# Tuning an antibody Fv against a PEGA domain

The target is a PEGA domain-containing protein from an unclassified Caudoviricetes virus, and the binder is an antibody Fv with a heavy chain (HC) and a light chain (LC). Every structure here, and the effect of every mutation, is inferred from computer prediction rather than measured.

Target sequence: MLLQILPNPGGDPETFDLTFNVTDADGAVEGASVTVDNKTCTTGSAGCCTIKGVAKGEQTVVVSKTGYNDYSSSITVSANDTVSVVLTKG

Starting design: VH: QVQLVQSGAEVKKPGSSVKVSCKASGGTLNDYTVSWVRQAPGQGLEWMGSIIPSLGTTNYAQKFQGRVTITADESTSTAYMELSSLRSEDTAVYYCARGYDGSMDHWGQGTLVTVSS VL: DIQMTQSPSSVSASVGDRVTITCRASQGKDIFFNWYQQKPGKAPKLLIYADTLLDSGVPSRFSGSGSGTDFTLTISSLQPEDFATYYCQQSSLPLTFGQGTKVEIK

Modelled complex:
Amino acid sequence: MLLQILPNPGGDPETFDLTFNVTDADGAVEGASVTVDNKTCTTGSAGCCTIKGVAKGEQTVVVSKTGYNDYSSSITVSANDTVSVVLTKG
Amino acid sequence: QVQLVQSGAEVKKPGSSVKVSCKASGGTLNDYTVSWVRQAPGQGLEWMGSIIPSLGTTNYAQKFQGRVTITADESTSTAYMELSSLRSEDTAVYYCARGYDGSMDHWGQGTLVTVSS
Amino acid sequence: DIQMTQSPSSVSASVGDRVTITCRASQGKDIFFNWYQQKPGKAPKLLIYADTLLDSGVPSRFSGSGSGTDFTLTISSLQPEDFATYYCQQSSLPLTFGQGTKVEIK
């Protein structure tokens, strides 16, 4: 499809909610900062957090916590989903 | 296991100020949002304001803007809430809590502040 | 400011019953709902954060559900230790709480 201007019947861009499950070799990782689409959440005691309203399409997931190697990966966002992330200690 | 330990109960006269402390034991406050929530006798929970100690960023509920000051000392992992111009309706239990993203996953034991003539 | 309305204001139920508490935000997009349990004389305890995520150590009989501005806390099989007041709270600044729902065990 070449460059076109099409009506947007739904108004706002399509977005989805993503839940992140962050673990290491010992289990759940609490306090990890997850950034996607310029939005951030921090994992709770079960190693999970949620970001609402992530734009459809290619997104970069960045996860960090003190004492861990930084994580960066690309995902394709097309539905509400759970994304698993494994961190390694630095 | 982090515990949030608050300063003891206080009895204050109208027009005075109170400063309540909240110290983390077995953990830190520095990477969290620290919130202050009060509860008047027989009433619900009321958010007063929050600080992110590592950033120094504060947010206050409109009701308390101008009367509340929330501070933190990173070196001691202690947050403080000072409420000025006290009135009898400020009689309440004052809680500190820490958490992420607007949630409060650890709470202090509460500090009763009684305002009476 | 986002006003939070809980329903019902109180409920009396038997051990083993399913208890449902609803919470409605007056407005907001992509806001998160948190749920707390408070027993007399004690500080509140986080049960559920980010709408549906259980805090560590919270029994699986507690669950959160909902979308938009309407959210629900469910206790699937009420236990004697679940006698408490429950508060919802929305995560957008300024933070606001529902007025509370008192659950009484018969």
């Amino acid at each position: 499809m070449l460059l076109q201007i099409l009506p947007n019947p739904g108004g706002d861009p399509e977005t989805f909610d993503l839940t992140f499950n962050v673990t290491d070799a010992d289990g759940a990782v609490e306090g990890a900062s997850v950034t996607v689409d310029n939005k951030t959440c921090t994992t709770g005691s079960a190693g999970c957090c949620t970001i609402k309203g992530v734009a459809k399409g290619e997104q970069t997931v960045v996860v960090s916590k003190t004492g861990y190697n930084d994580y960066s990966s690309s995902i394709t966002v097309s539905a509400n989903d759970t994304v698993s992330v494994v961190l390694t200690k630095g | 296991q982090v515990q949030l330990v608050q300063s003891g109960a206080e009895v204050k006269k109208p027009g005075s100020s109170v400063k309540v402390s909240c110290k983390a034991s077995g953990g830190t406050l520095n990477d969290y949002t620290v919130s202050w929530v009060r509860q008047a006798p027989g009433q619900g929970l009321e958010w007063m304001g929050s600080i992110i100690p590592s950033l120094g960023t504060t947010n206050y509920a409109q009701k308390f803007q101008g009367r509340v000051t929330i501070t933190a000392d990173e070196s001691t992992s202690t947050a403080y809430m000072e409420l000025s111009s006290l009135r009898s309706e400020d009689t309440a239990v004052y809680y500190c809590a820490r958490g992420y993203d607007g949630s409060m996953d650890h709470w202090g034991q509460g500090t009763l502040v009684t305002v009476s003539s | 400011d986002i006003q939070m309305t809980q329903s019902p204001s109180s409920v009396s139920a038997s051990v083993g019953d399913r208890v449902t508490i609803t919470c409605r935000a007056s407005q907001g997009k992509d806001i998160f709902f948190n749920w707390y349990q408070q027993k007399p004389g004690k500080a509140p305890k986080l049960l559920i954060y980010a709408d549906t995520l259980l805090d560590s150590g919270v029994p699986s009989r507690f669950s959160g559900s909902g979308s938009g501005t309407d959210f629900t806390l469910t206790i699937s099989s009420l236990q004697p230790e679940d006698f408490a007041t429950y508060y919802c709270q929305q995560s957008s600044l300024p933070l606001t709480f529902g007025q509370g729902t008192k659950v009484e065990i018969k």

Numbering runs sequentially along each chain and follows no antibody scheme. At the start, CDR-H3 rests HC Tyr100 against target Gly31 and Thr42, while HC Asp101 hydrogen bonds to the backbone of that threonine. CDR-L1 and LC Asp51 gather around target Lys52. LC Tyr49 and CDR-L2 cover the target's stretch from Gly44 to Cys49. HC Asp105 lies near target Glu30, and LC Asp30 near target Asp17.

Each round mutates the reference, meaning the best design so far, and is compared with it.

## Round 1: HC Asp101→Glu and LC Tyr49→His

Predicted binding with HC Asp101→Glu and LC Tyr49→His worsens. The longer glutamate keeps the hydrogen bond to the backbone of target Thr42, adds bonding to its side chain, and lies against target Cys41 and Thr42. At framework position LC 49, tyrosine covers target Gly44 and hydrogen bonds to the backbones of Gly44 and Cys48, whereas histidine only grazes them. That loss may outweigh the gain, but this pair cannot separate the two. Neither mutation is kept.

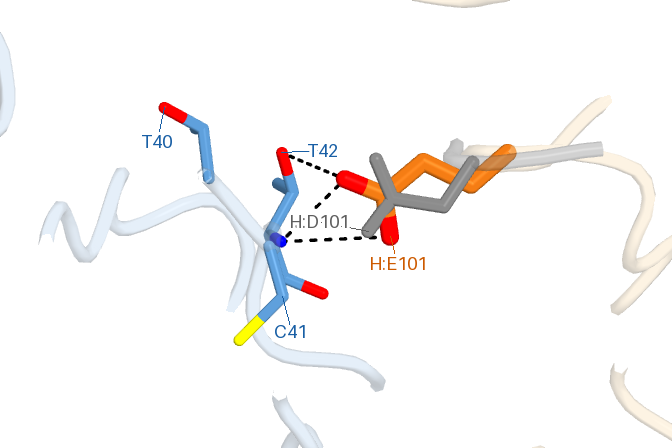
HC Asp101→Glu beside target Thr40, Cys41 and Thr42, with the old side chain gray, the new one orange and the target blue. Throughout, dashed lines are the polar contacts of just the one model drawn; the discussion ignores those that don't recur across predictions.

## Round 2: HC Asp101→Asn and LC Asp55→Gln

HC Asp101→Asn with LC Asp55→Gln raises a flag: a large predicted loss of affinity. The aspartates hydrogen bond to the backbone of target Thr42 and to target Ser45, respectively. With amides in their place, the model cannot dock the Fv confidently. A carboxylate is generally a stronger acceptor than an amide, which could matter at either site. The reference stays.

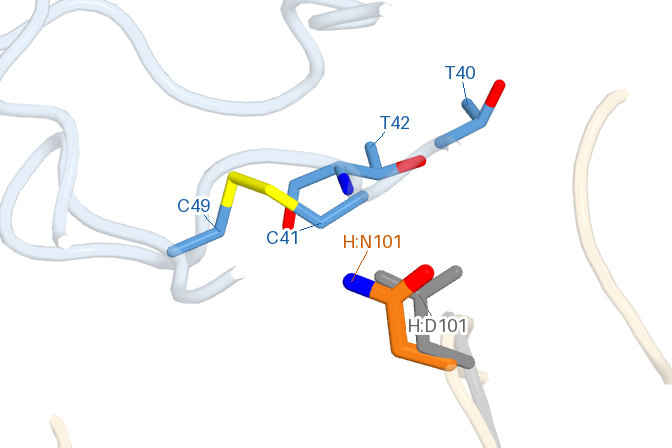
HC Asp101→Asn, laid onto the reference pose, near target Cys41 and Thr42.

## Round 3: HC Tyr100→Asn and LC Asp51→Ile

HC Tyr100→Asn and LC Asp51→Ile together are expected to lower affinity sharply. The first removes the ring lying over target Gly31 and Thr42. The second replaces the salt-bridge partner of target Lys52 with hydrocarbon. No reliable pose emerges, and either loss could be responsible. Both mutations are dropped.

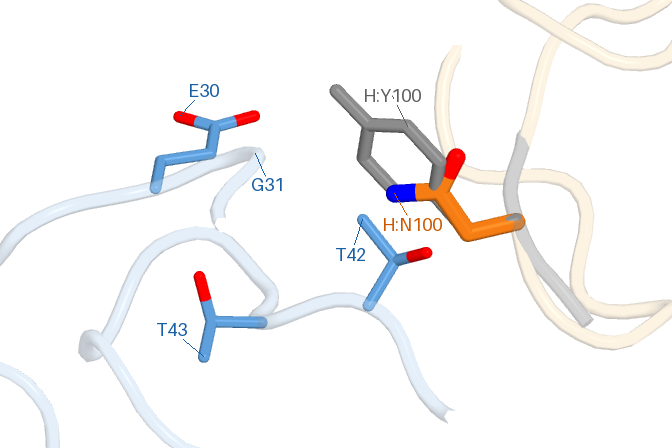
HC Tyr100→Asn, overlaid on the reference pose, near target Glu30, Gly31 and Thr42.

## Round 4: LC Ile31→Lys and LC Tyr49→Ser

With LC Ile31→Lys and LC Tyr49→Ser, modelled binding falls steeply. LC Ile31 hydrogen bonds through its backbone to target Lys52, so a lysine here could bring like charges together. Serine is probably too short to reach the backbone of target Gly44 and Cys48 as tyrosine does. Both ideas are tentative, since the variant's placement is uncertain, and the reference stands.

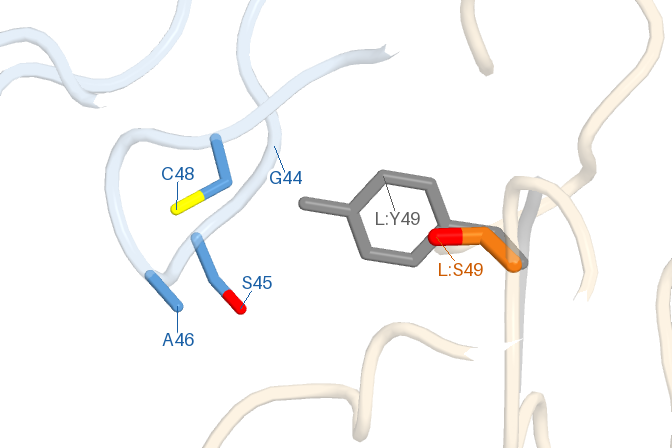
LC Tyr49→Ser, set in the reference pose, with target Gly44, Ser45, Ala46 and Cys48.

## Round 5: LC Asp30→Leu

The prediction flags LC Asp30→Leu as a possible loss of affinity. On paper it looks attractive: leucine still leans against target Lys52 and removes the negative charge near target Asp17. However, aspartate may gain more from the nearby positive lysine than it pays for that repulsion. A residue's charge has to be weighed against all its neighbors. LC Asp30 stays.

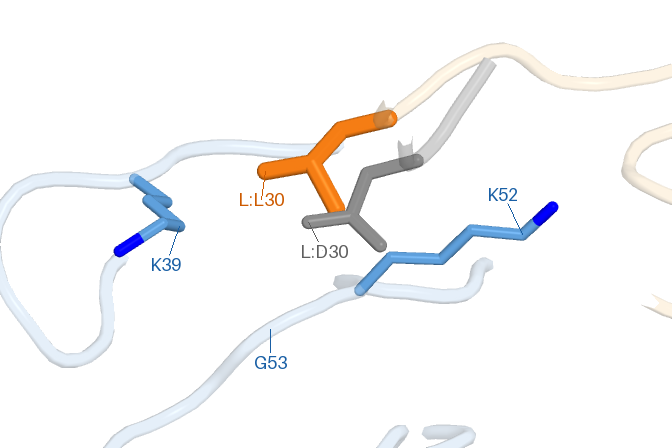
LC Asp30→Leu with target Lys39, Lys52 and Gly53.

## Round 6: HC Asp101→Glu

HC Asp101→Glu on its own is expected to leave affinity about the same. As in round 1, glutamate retains the bond to the backbone of target Thr42, bonds to its side chain too, and touches target Cys41. The cost of ordering a more flexible side chain may cancel those gains. Either acid seems to fit, and the reference keeps aspartate.

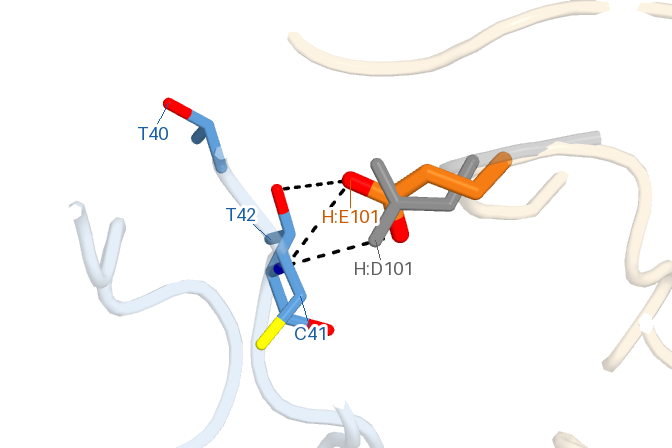
HC Asp101→Glu next to target Thr40, Cys41 and Thr42.

## Round 7: LC Leu53→Met

Computed binding with LC Leu53→Met worsens dramatically. This CDR-L2 leucine nestles against target Cys48 and Cys49, and with methionine the model finds no convincing arrangement. Both side chains are hydrophobic, so the site probably cares about shape, preferring compact, branched leucine to a long, flexible chain. Leucine remains.

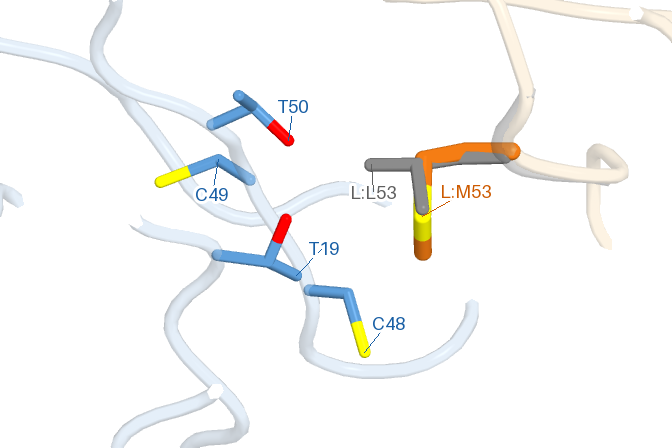
LC Leu53→Met, superimposed on the reference pose, near target Cys48, Cys49 and Thr50.

## Round 8: HC Tyr100→Asp

HC Tyr100→Asp draws a flag for a large predicted drop in affinity. Tyrosine spreads over target Gly31 and Thr42, while the aspartate variant has no dependable pose. Glycine leaves an open patch of backbone that suits a flat ring. Aspartate would cover little of it and would put a negative charge near target Glu30. The mutation is discarded.

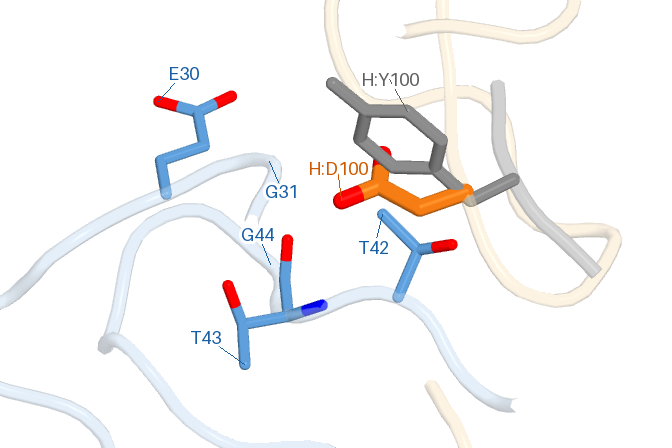
HC Tyr100→Asp with target Glu30, Gly31, Thr42 and Thr43.

## Round 9: HC Leu55→Val and LC Ser56→Lys

HC Leu55→Val and LC Ser56→Lys are together expected to raise affinity. HC position 55, in CDR-H2, makes no lasting target contact with either side chain. LC Lys56 does what serine did, touching target Ser45 and hydrogen bonding to it through the backbone. These contacts do not explain the gain, and neither mutation can claim it alone. Both enter the new reference.

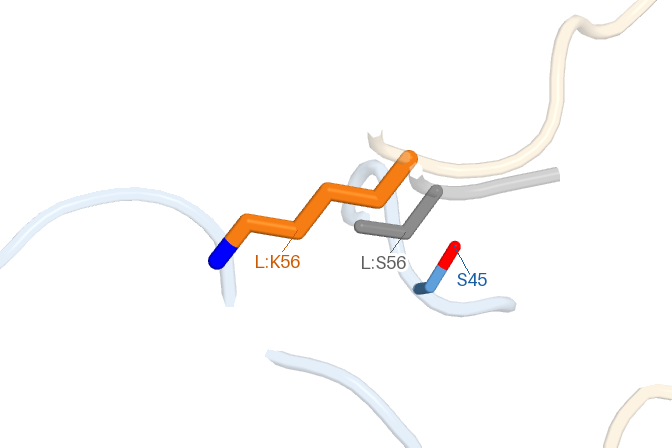
LC Ser56→Lys beside target Ser45.

## Round 10: LC Phe32→Leu

Predicted binding with LC Phe32→Leu improves. In CDR-L1, phenylalanine touches target Thr50 and Lys52, while leucine here keeps only the lysine contact. LC Asp30 is also once again close to target Asp17. Neither shift accounts for the gain, though a smaller aliphatic side chain may fit more comfortably along the lysine's hydrocarbon stem. LC Leu32 is carried forward.

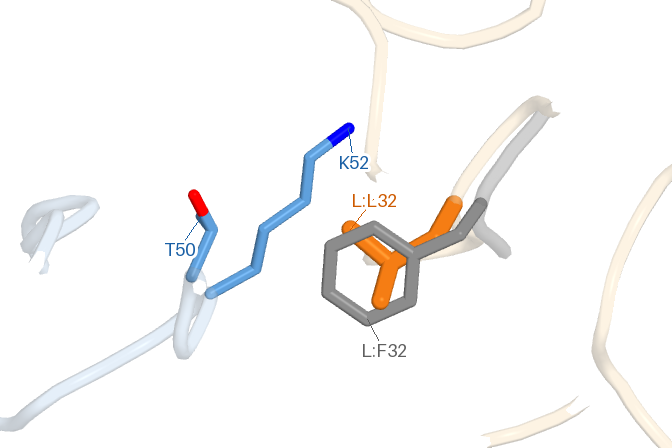
LC Phe32→Leu with target Thr50 and Lys52.

## Round 11: HC Asp101→Tyr and LC Tyr49→Ser

For HC Asp101→Tyr with LC Tyr49→Ser, the flag is a steep predicted loss of affinity. In the reference, HC Asp101 touches target Cys41 and bonds to the Thr42 backbone, while LC Tyr49 both covers and bonds to target Gly44 and Cys48. The variant cannot be placed with confidence. Crowding at the first site or a gap at the second could be the cause. Neither change survives.

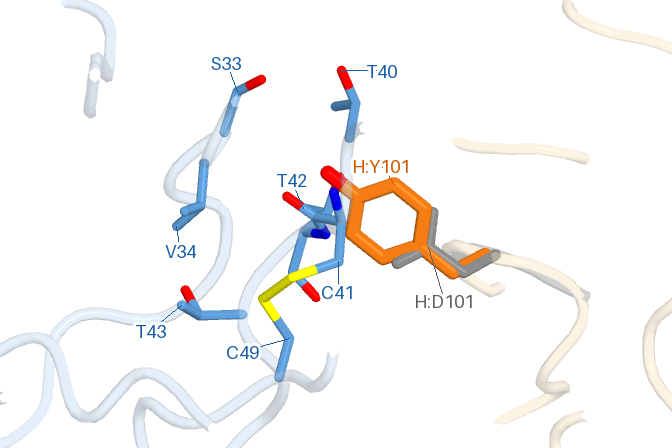
HC Asp101→Tyr, laid onto the reference pose, near target Thr40, Cys41 and Thr42.

## Round 12: LC Asp51→Trp

LC Asp51→Trp is expected to weaken affinity severely. It replaces the salt bridge to target Lys52 with a bulky, neutral ring, and the model no longer settles on a pose. Together with the isoleucine in round 3, this suggests the site wants a negative charge, although tryptophan's size may also hurt. Aspartate stays.

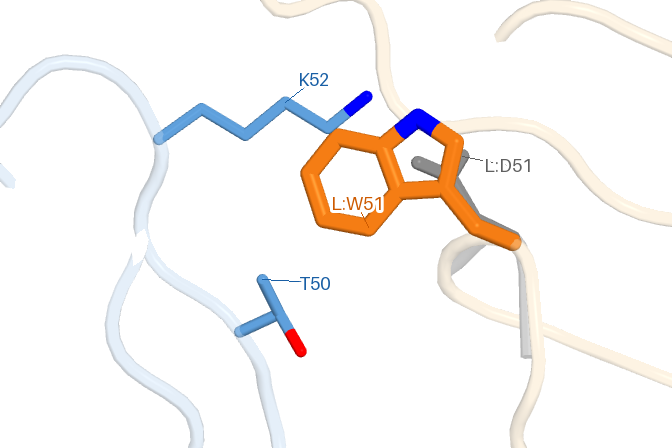
LC Asp51→Trp, overlaid on the reference pose, with target Thr50 and Lys52.

## Round 13: LC Ala50→Ser

Modelled binding with LC Ala50→Ser holds. Both small side chains just brush target Thr50, and the added hydroxyl finds no hydrogen bond to the target. Elsewhere, LC Leu32 gains contact with target Thr50, while LC Tyr49 eases away from target Cys48 and LC Lys56 from target Ser45. The shifts may simply balance out, and the reference keeps alanine.

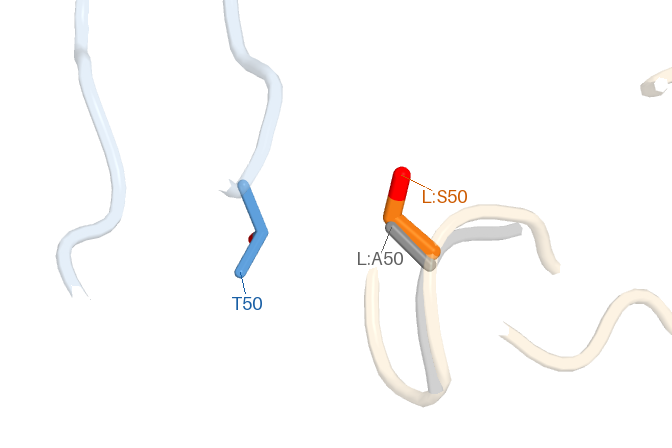
LC Ala50→Ser next to target Thr50.

## Round 14: LC Leu32→Phe and LC Leu54→Phe

LC Leu32→Phe with LC Leu54→Phe is flagged for a large computed loss of affinity. LC Phe32 regains target Thr50 alongside Lys52, and LC Phe54, like the leucine before it, only skims target Ala46. LC Tyr49 loses its close fit against target Cys48. Undoing round 10 probably costs something, and the second ring may disturb CDR-L2, but the contacts do not explain so large a drop. Both leucines stay.

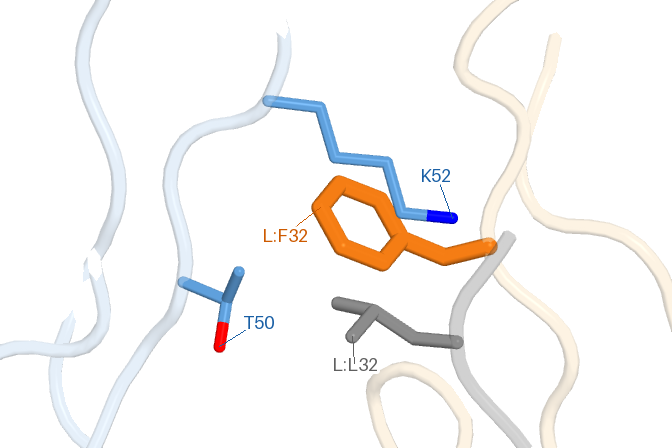
LC Leu32→Phe with target Thr50 and Lys52.

## Round 15: LC Ile31→Val

LC Ile31→Val is expected to lower affinity. The backbone hydrogen bond to target Lys52 persists, and LC Leu32 even picks up target Thr50, so the interface offers no clear reason. Isoleucine's extra carbon may help support CDR-L1 from within the binder. The reference retains it.

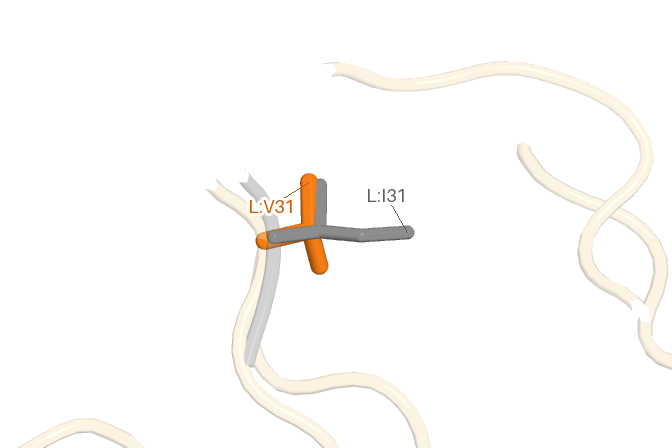
A close-up of LC Ile31→Val, with no target residue near enough to be drawn.

## Round 16: LC Tyr49→His

Predicted binding with LC Tyr49→His is about unchanged. That is surprising, because histidine gives up the backbone hydrogen bonds to target Gly44 and Cys48 and makes only glancing contact with them. Those bonds appear dispensable in this reference, so round 1's loss may reflect the pairing or the earlier background. A ring may be enough here, though serine appears only in double mutants. Tyrosine stays.

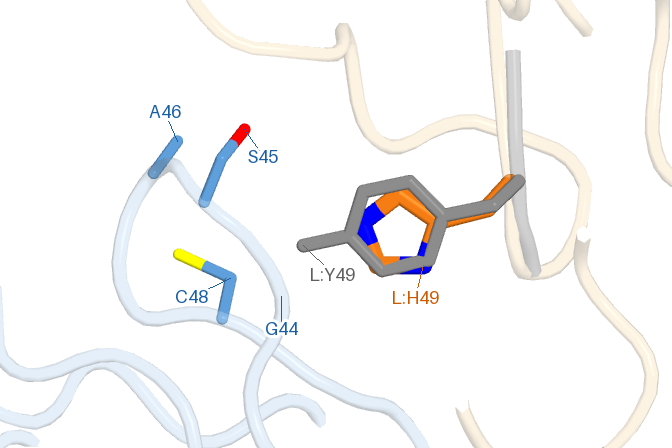
LC Tyr49→His with target Gly44, Ser45, Ala46 and Cys48.

## Round 17: HC Tyr100→Lys and LC Leu53→His

HC Tyr100→Lys with LC Leu53→His earns a flag for a heavy predicted loss of affinity. The ring over target Gly31 and Thr42 becomes a charged chain, and the leucine against target Cys48 and Cys49 becomes a polar ring. No trustworthy pose results. Both positions have already proved sensitive on their own, so either could be to blame. The pair is set aside.

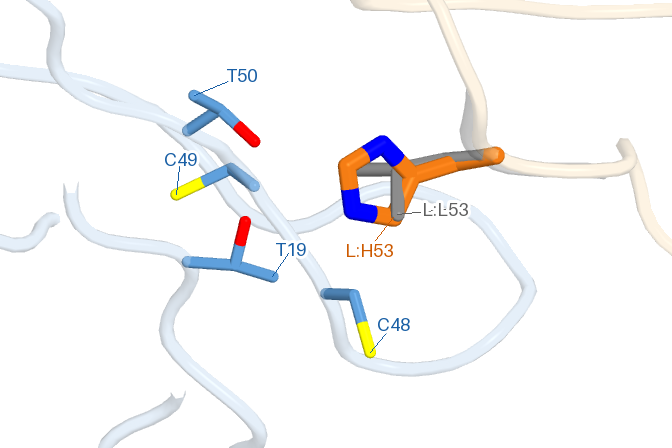
LC Leu53→His, set in the reference pose, near target Cys48, Cys49 and Thr50.

## Round 18: HC Thr33→Asp and HC Asp105→Ser

HC Thr33→Asp and HC Asp105→Ser are together expected to increase affinity. HC position 33, in CDR-H1, has no steady contact with the target before or after. In CDR-H3, serine removes the negative charge near target Glu30 and makes no lasting contact itself. LC Leu32 also gains target Thr50. Relief of repulsion is a plausible reason, though neither mutation is tested alone. Both are kept.

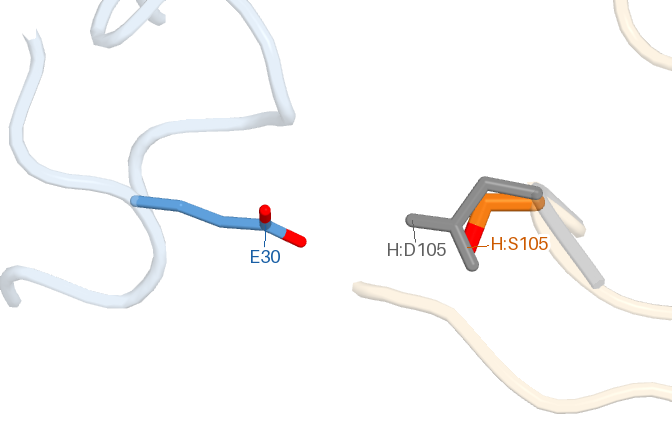
HC Asp105→Ser near target Glu30.

## The final design

The best design overall comes from round 18. It carries HC Thr33→Asp, HC Leu55→Val, HC Asp105→Ser, LC Phe32→Leu and LC Ser56→Lys. Its modelled interface is confident, and its predicted binding is far better than the starting design's.

Final sequence: VH: QVQLVQSGAEVKKPGSSVKVSCKASGGTLNDYDVSWVRQAPGQGLEWMGSIIPSVGTTNYAQKFQGRVTITADESTSTAYMELSSLRSEDTAVYYCARGYDGSMSHWGQGTLVTVSS VL: DIQMTQSPSSVSASVGDRVTITCRASQGKDILFNWYQQKPGKAPKLLIYADTLLDKGVPSRFSGSGSGTDFTLTISSLQPEDFATYYCQQSSLPLTFGQGTKVEIK

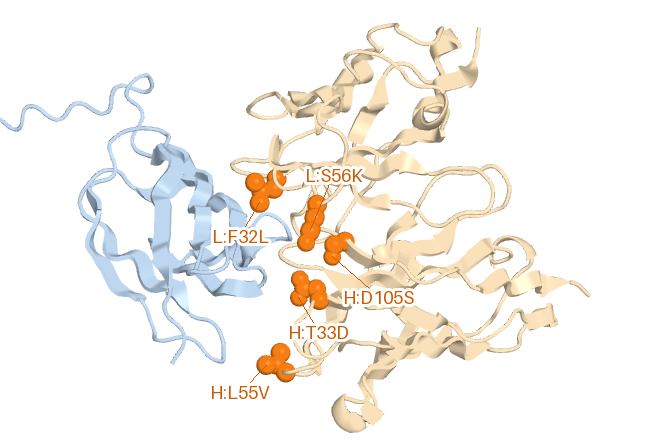
The whole final complex, with the target pale blue, the binder pale orange and the side chains that differ from the start as orange spheres.

## What this target wants

The predictions favor keeping HC Tyr100 over target Gly31 and Thr42, LC Leu53 against target Cys48 and Cys49, and LC Asp51 paired with target Lys52. Around that lysine, they also prefer aspartate at LC 30, isoleucine at LC 31, and leucine over phenylalanine at LC 32.

Other positions allow some choice. Either acid at HC 101 can bond to the backbone of target Thr42, and histidine can stand in for tyrosine at LC 49, at least in the later background. LC Asp55 and the backbone of LC 56 hold target Ser45. Neutral serine at HC 105 near target Glu30, lysine at LC 56, aspartate at HC 33 and valine at HC 55 are favored only as members of their pairs.

The predictions argue against shrinking or charging HC Tyr100, reshaping LC Leu53, and trading the acids beside target Lys52 for hydrophobic residues. They also caution against choosing by contacts alone: at this interface, a side chain that touches more of the target is not always expected to bind better.